# Minibinder design against a Diphyllobothriidae cystatin domain-containing protein

Target sequence: MMCGAAGNARPPSEEEKQLLLSPVSAHLERHLGSPPHPVDIVEVRTQCVAGTNYFLKVTHSDGKVCHVRAFRALPCNGGNVEVVKVVEKSGLGEPLEYF

Starting binder: QDFLDLSFEEQIKLADENYEELKKEMREAAEEGNLAAASNYYAAFMGSPKVSSEEDVKEIVEIVYIAYEKNGINIGFDKLFEILKKEWEDYRNQ

The predicted pose of the binder on its target:
């Protein structure tokens, strides 16, 4: 795990999907004012920040793309995920970066 | 928030060049209970040349601890410091 810098973009693990899909979906529904389904996390980068920042490339609403920043505090077991920021993107080709 | 809109490299630069001002901002965020923000300030300080000793790290971790307490996360200072000092050491040794 690279502390300080965001790690490389990669597909999410099964554990990461189980952790992140629900809070991301709930936040997107509030942000959009309508259900965002289907929601899929296609890439993740993580950053050690006294907890974990997650930078996510997400598809939603049948082909829309956004990048999501979320935070999980220590201890990582059972900690809640807070969605911090969402940025709509034009497509999957926009690289997942720190934001 | 203007800080969170900066690149990580720019955040580290502020943690070096505006060290005392940025600590004040971090403490304000922590006192408000904004743990996600306080944790980002911590990450920037972790990359700053101004944080060069265990004593410097402890000072920053004390601020993070305020945010943890405000959020009802009962990890304890000694354990938090142990974990975060290790993160700082790992960063510095890469």
């Amino acid at each position: 795990m690279m502390c300080g810098a965001a790690g490389n973009a990669r597909p999410p693990s099964e554990e990461e999907k189980q952790l992140l899909l629900s809070p991301v979906s709930a936040h997107l529904e509030r942000h959009l004012g309508s259900p965002p389904h289907p929601v899929d996390i296609v890439e993740v980068r993580t950053q050690c920040v006294a907890g974990t920042n997650y930078f996510l490339k997400v598809t939603h609403s049948d082909g829309k793309v956004c990048h999501v920043r979320a935070f999980r505090a220590l201890p990582c077991n059972g900690g809640n995920v807070e969605v911090v920021k969402v940025v709509e993107k034009s497509g999957l080709g926009e690289p997942l970066e720190y934001f | 928030q203007d800080f969170l809109d900066l690149s990580f490299e720019e955040q580290i630069k502020l943690a070096d060049e505006n060290y005392e001002e940025l600590k004040k901002e971090m403490r304000e965020a922590a006192e408000e209970g904004n743990l996600a923000a306080a944790s980002n300030y911590y990450a920037a300080f972790m990359g700053s040349p101004k944080v060069s000793s265990e004593e410097d790290v402890k000072e920053i971790v004390e601020i993070v601890y305020i945010a943890y307490e405000k959020n009802g996360i009962n990890i304890g200072f000694d354990k938090l410091f142990e974990i975060l000092k290790k993160e700082w050491e790992d960063y510095r040794n890469q």

All structures and effects described here come from computational prediction, and none has been confirmed by experiment.

## Binder loops and helix 3

The change L6->M, in a loop near the binder's N-terminus, is predicted to be tolerated. Leucine and methionine both only graze target Y98, and a new contact between binder I83 and target L74 brings no evident benefit. The starting design remains the template.

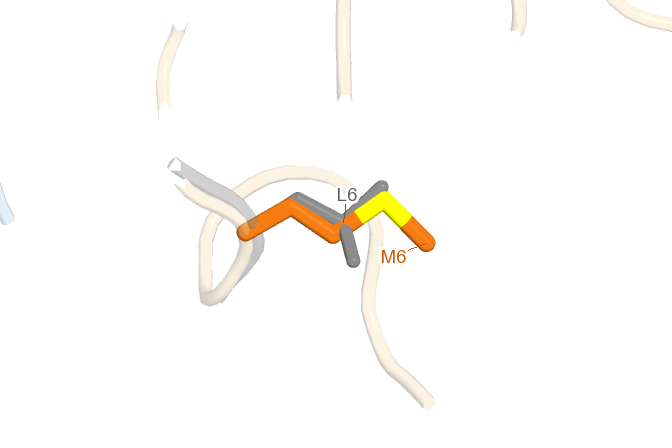
Binder L6->M, with the old side chain gray and the new one orange; target residues, blue in close-ups, are too distant to appear here. Only one of the repeated predictions is pictured each time, with dashes for its possible hydrogen bonds; the discussion ignores those that don't recur across predictions.

With S39->D in binder helix 3, predicted affinity falls sharply. The serine lies against target V49 and F71 and hydrogen-bonds to the V49 backbone, whereas the aspartate variant cannot be placed reliably on the target. Burying a charge among these nonpolar groups is probably costly, and the template keeps its serine.

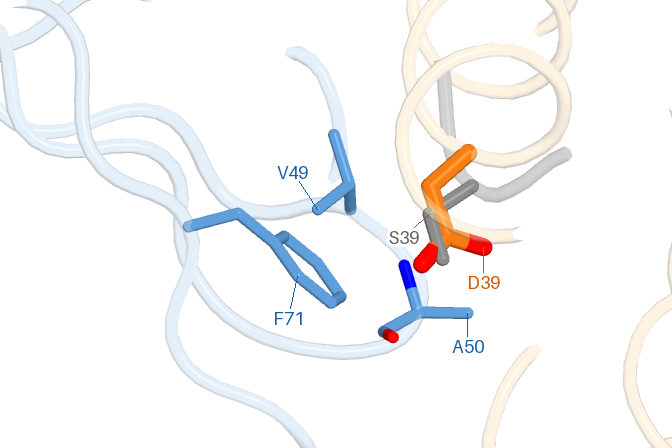
Binder S39->D with target V49, A50 and F71.

The binder loop change I73->T is predicted to be harmless. Isoleucine only brushes target A73, L74 and P75, so little seems to be lost when threonine makes no lasting contact. The template is unchanged.

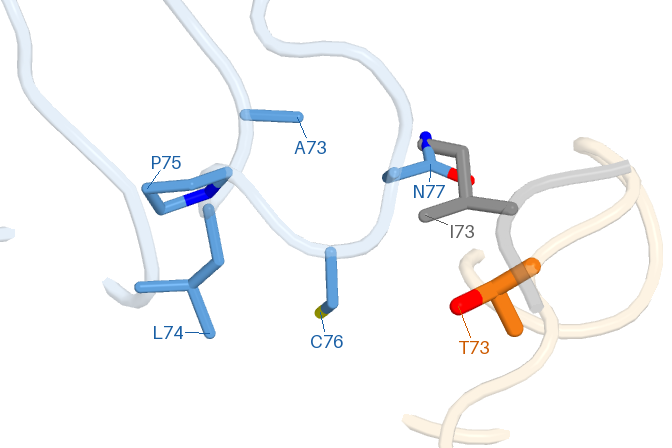
Binder I73->T with the target loop from A73 to N77.

Y42->F, in binder helix 3, is predicted to be advantageous and enters the template. Tyrosine contacts target A50, while phenylalanine reaches V49 as well, suggesting that the ring suits this nonpolar loop better without its hydroxyl. Binder S39 and V64 also settle against target A50, and binder Q94 gains a hydrogen bond to the target C3 backbone, although S39 loses its bond to the target V49 backbone.

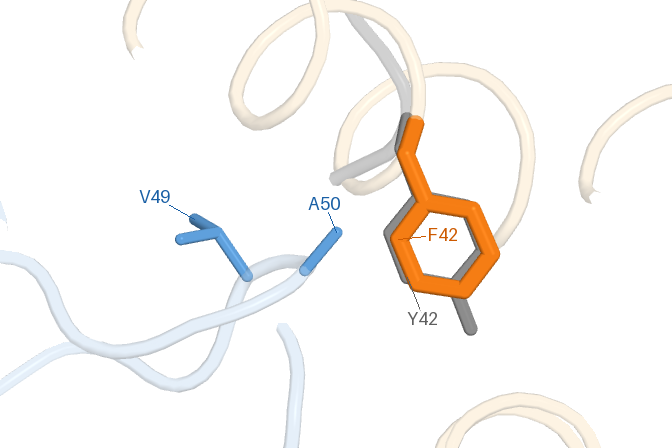
Binder Y42->F with target V49 and A50.

## Helix 3 against the target's strands

Predicted affinity holds steady with binder A36->E. Glutamate preserves alanine's contact with target F71, reaches V84 and forms a salt bridge with R69. However, the salt bridge from binder D5 to target K85 and the hydrogen bond from binder N40 to target Y98 disappear. The gains and losses may cancel, and alanine stays.

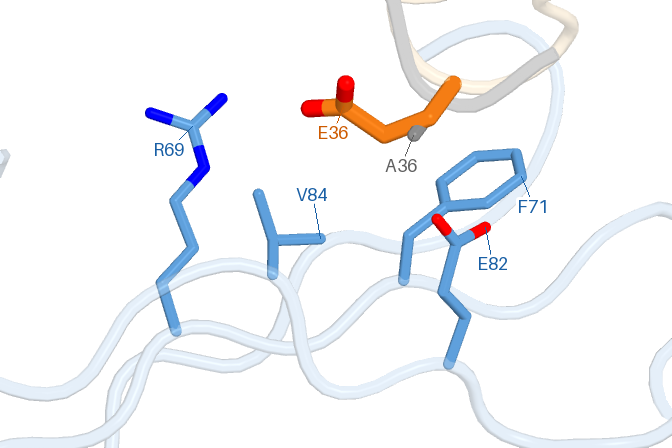
Binder A36->E with target R69, F71, E82 and V84.

Binder N40->H is predicted to be very damaging and is not kept. Asparagine hydrogen-bonds to target N53, R69 and Y98, but histidine retains only the bond to N53. Binder F42 also loses target V49 and binder V64 loses target A50, although binder S39 regains its bond to the V49 backbone. The larger ring probably fits this polar site poorly.

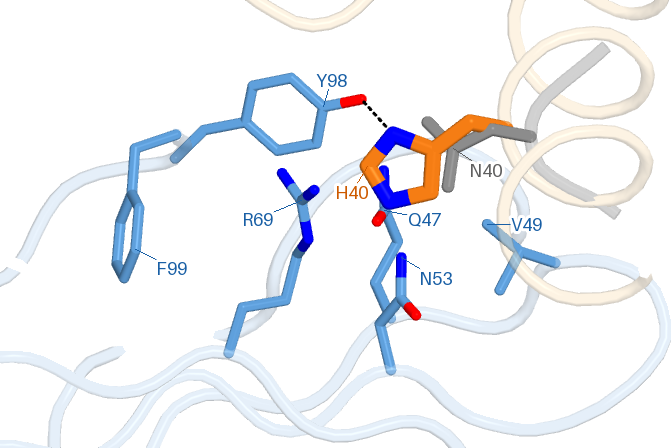
Binder N40->H with target residues including N53, R69 and Y98.

Binder S39->W makes predicted affinity fall steeply. In the template, serine nestles among target V49, A50 and F71 and now hydrogen-bonds to the A50 backbone. Tryptophan yields no dependable bound arrangement, most likely because its ring is too big for this space. Serine is retained.

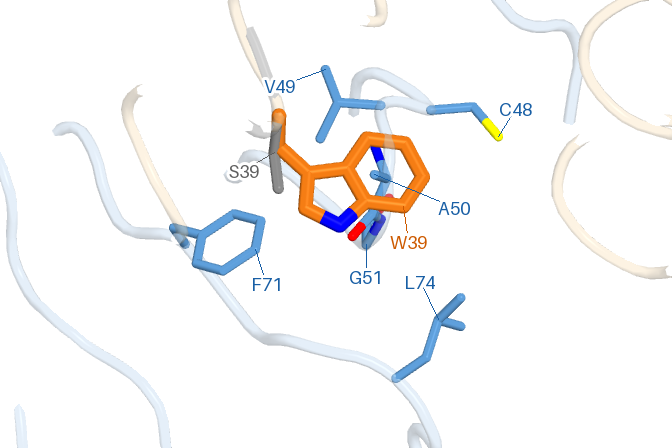
Binder S39->W, overlaid on the earlier design's pose, with target residues including V49, A50 and F71.

The change L35->V in the binder is predicted to be harmful, so leucine stays. Both residues touch target F71, but with valine, binder F42, V64 and Q94 lose their contacts with target V49, A50 and C3, respectively. Binder S39 recovers its bond to the target V49 backbone. The shorter, beta-branched side chain may alter how helix 3 sits.

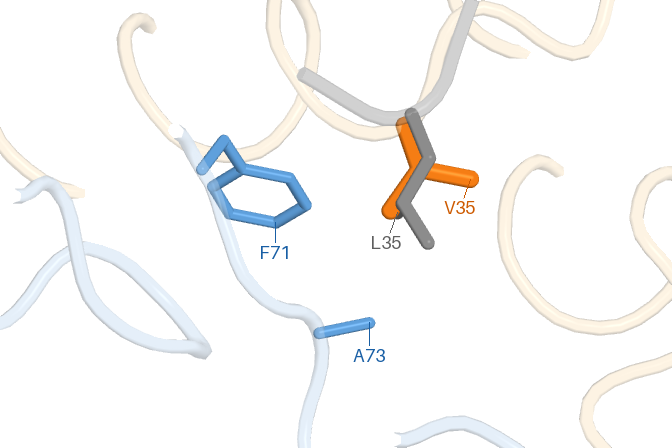
Binder L35->V with target F71 and A73.

## Around the target's V49 and L74 loops

Predicted affinity rises with E87->R in binder helix 5, and this variant becomes the template. Glutamate rests against target C3 alone. Arginine keeps that contact, adds target C48 and hydrogen-bonds to the backbone of target V49 and G51. Its length and its hydrogen-bond donors plausibly let it engage backbone carbonyls that glutamate cannot.

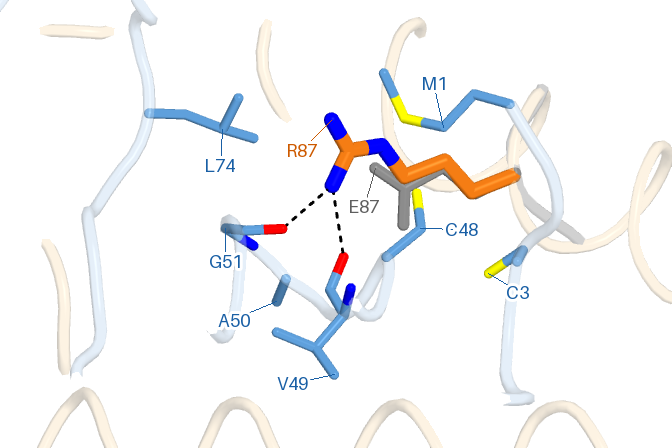
Binder E87->R with target residues including C3, C48, V49 and G51.

I75->V, in a binder loop, is predicted to be tolerated but is not carried forward. Isoleucine leans on target L74, while the shorter valine has no consistent partner, which suggests that this contact contributes little.

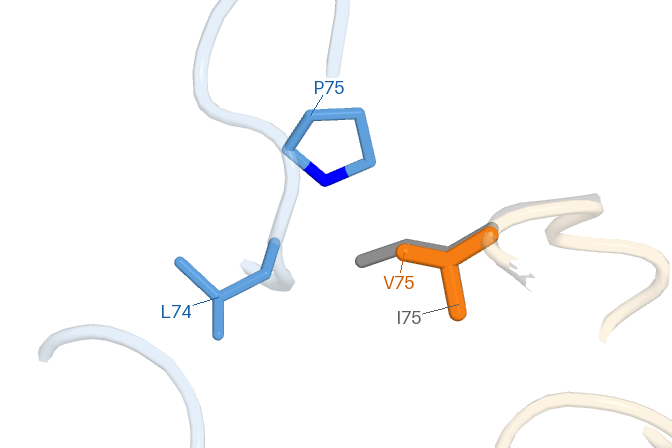
Binder I75->V with target L74 and P75.

In binder helix 5, L84->D is predicted to be severely harmful. Leucine sits against target A50, whereas aspartate loses that contact and only skims L74. Binder Y91 also parts from target G4, and new contacts from binder F8 and Q11 to target A5 and Y98 do not compensate. A carboxylate is probably a poor neighbour for the A50 methyl group, and leucine remains.

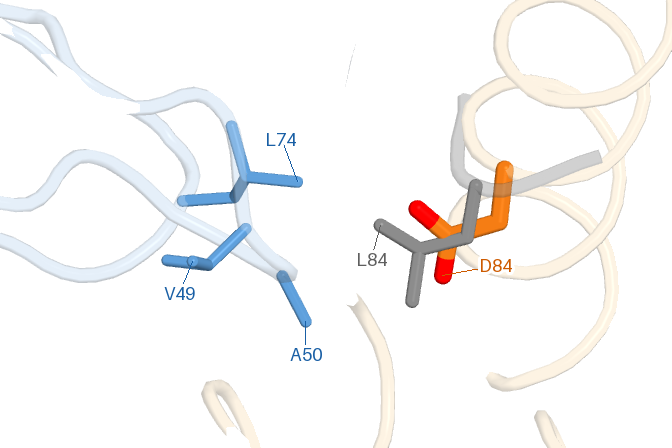
Binder L84->D with target V49, A50 and L74.

Binder F42->L leaves predicted affinity about level. Leucine keeps the contact with target A50 but not V49, while binder F8 and I12 pick up target A5 and M2. An aromatic ring appears dispensable here, though the template keeps phenylalanine.

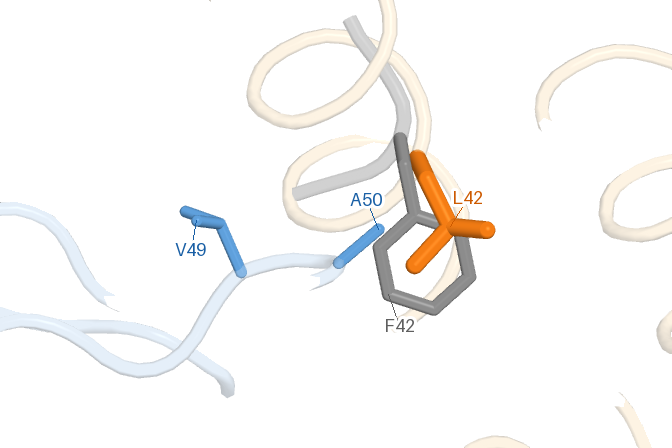
Binder F42->L with target V49 and A50.

A large fall in predicted affinity follows A43->D in binder helix 3. Aspartate touches target V49, as alanine does, and adds a hydrogen bond to target Q47, so the contacts alone do not explain the result. Removing water from a charge beside the valine may cost more than the bond returns. The change is dropped.

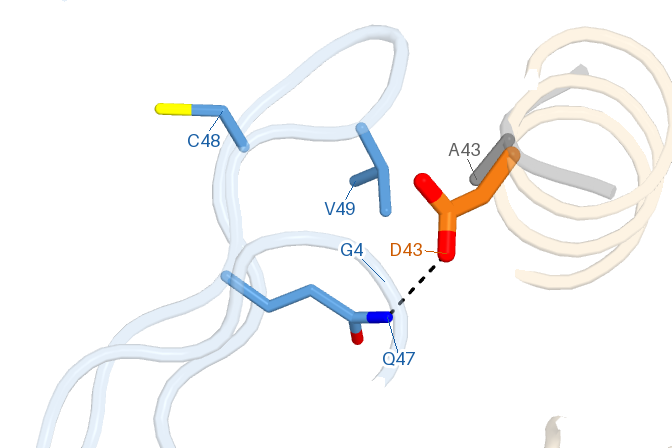
Binder A43->D with target G4, Q47, C48 and V49.

Y68->H, in binder helix 4, is predicted to be harmless. Tyrosine lies along target A73 and L74 and hydrogen-bonds to the backbone of A50 and L74; histidine keeps only the L74 bond. A new bond between the backbones of binder S39 and target A50, together with contact between binder L84 and target L74, may make up the difference. Tyrosine stays in the template.

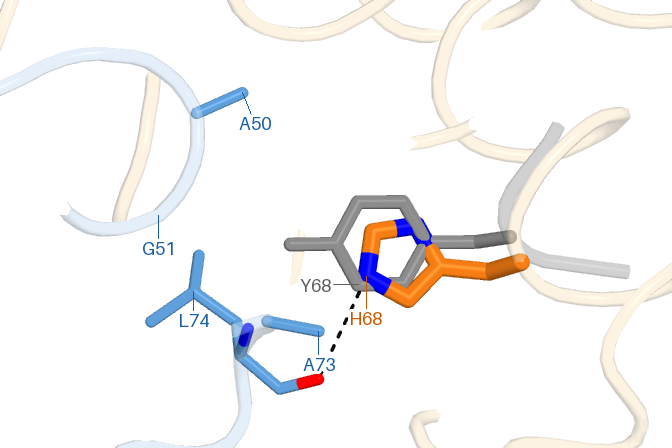
Binder Y68->H with target A50, G51, A73 and L74.

## The middle of helix 3

Binder S39->M is predicted to be highly damaging and is discarded. Serine's fit against target V49, A50 and F71 gives way to a complex that cannot be modelled with confidence. Methionine is flexible and uncharged, but it probably needs too much room, and it cannot donate serine's hydrogen bond to the target backbone.

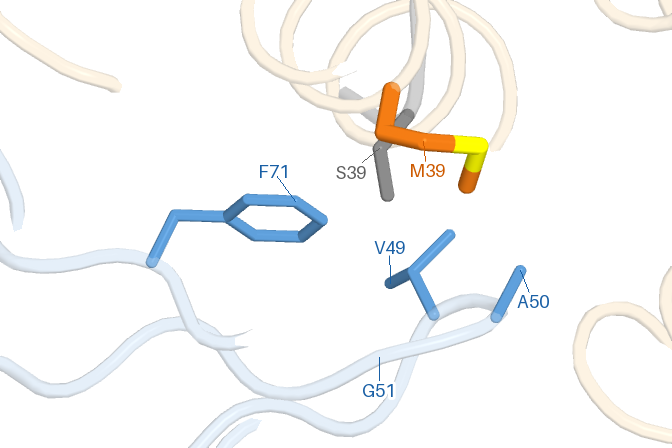
Binder S39->M with target V49, A50, G51 and F71.

With binder N40->D, predicted affinity rises greatly, and the change joins the template. Aspartate keeps the hydrogen bond to target N53, turns the one to R69 into a salt bridge and gives up the one to Y98. Binder F8 and Q11 gain contacts with target A5 and Y98, while binder D5 loses its salt bridge to target K85. The likely advantage is a negative charge beside R69 without the extra bulk that histidine brings.

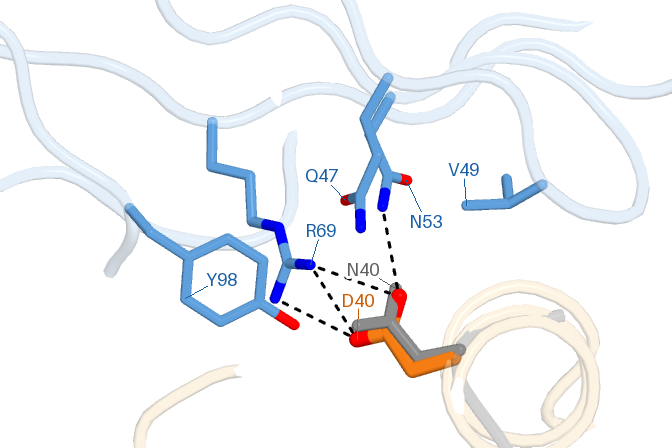
Binder N40->D with target residues including N53, R69 and Y98.

## The rim near target L74

The binder loop change I73->L is predicted to be tolerated. Isoleucine's faint contacts with target A73, L74, P75 and N80 give way to leucine resting on target C76 and G78, and binder D90 meets target C3. These additions bring no clear predicted gain, so the template stands.

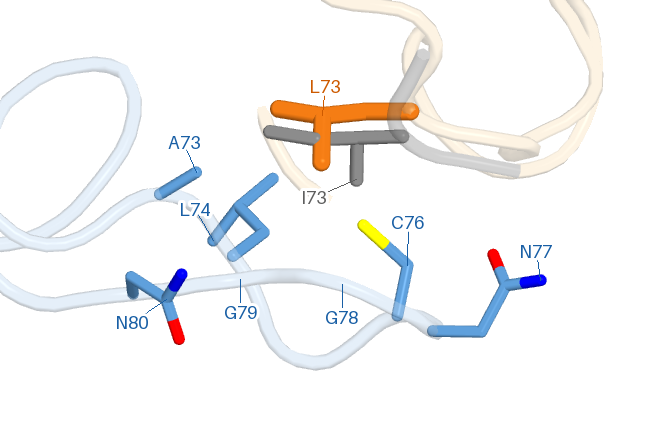
Binder I73->L with target residues including L74, C76, G78 and N80.

Predicted affinity is essentially unchanged by L80->M in binder helix 5. Leucine hardly reaches target L74, and methionine has no stable contact with the target, so the position seems peripheral. Leucine is kept.

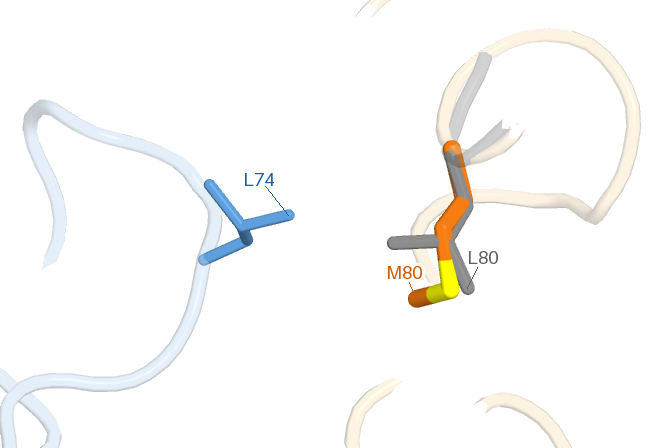
Binder L80->M with target L74.

## The whole interface

The best design carries Y42->F, E87->R and N40->D. Its predicted affinity is far above that of the starting binder, and its interface is modelled with confidence.

Final binder: QDFLDLSFEEQIKLADENYEELKKEMREAAEEGNLAAASDYFAAFMGSPKVSSEEDVKEIVEIVYIAYEKNGINIGFDKLFEILKKRWEDYRNQ

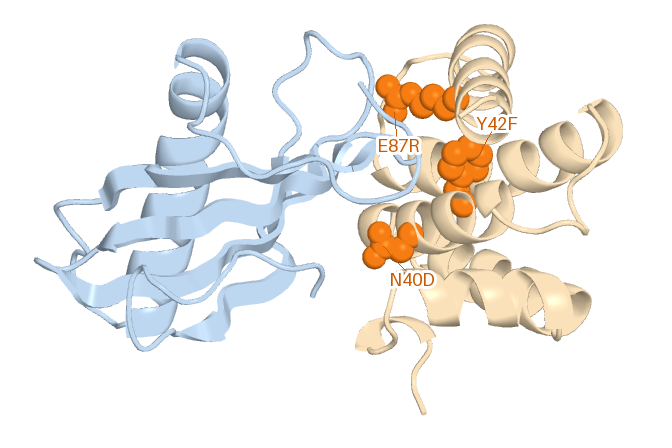
The final complex, with the target pale blue, the binder pale orange and the side chains that differ from the start as orange spheres.

The predictions favor a binder that surrounds target V49 and A50 with closely fitting, uncharged side chains. On the binder, that means phenylalanine or leucine at position 42, alanine at 43 and leucine at 84. Position 39 appears to need a small hydrogen-bond donor, since aspartate, methionine and tryptophan all fare far worse than serine. Against target F71, leucine is preferred to valine at binder position 35.

Charge is favored where it has a suitable partner: binder D40 beside target R69 and N53, and binder R87 reaching the backbone of target V49 and G51. An added salt bridge does not always raise predicted affinity, as binder E36 shows. Binder positions 6, 68, 73, 75 and 80 accept the changes tried with little effect. Above all, the predictions argue against extra bulk at binder positions 39 and 40, and against aspartate at 39, 43 or 84.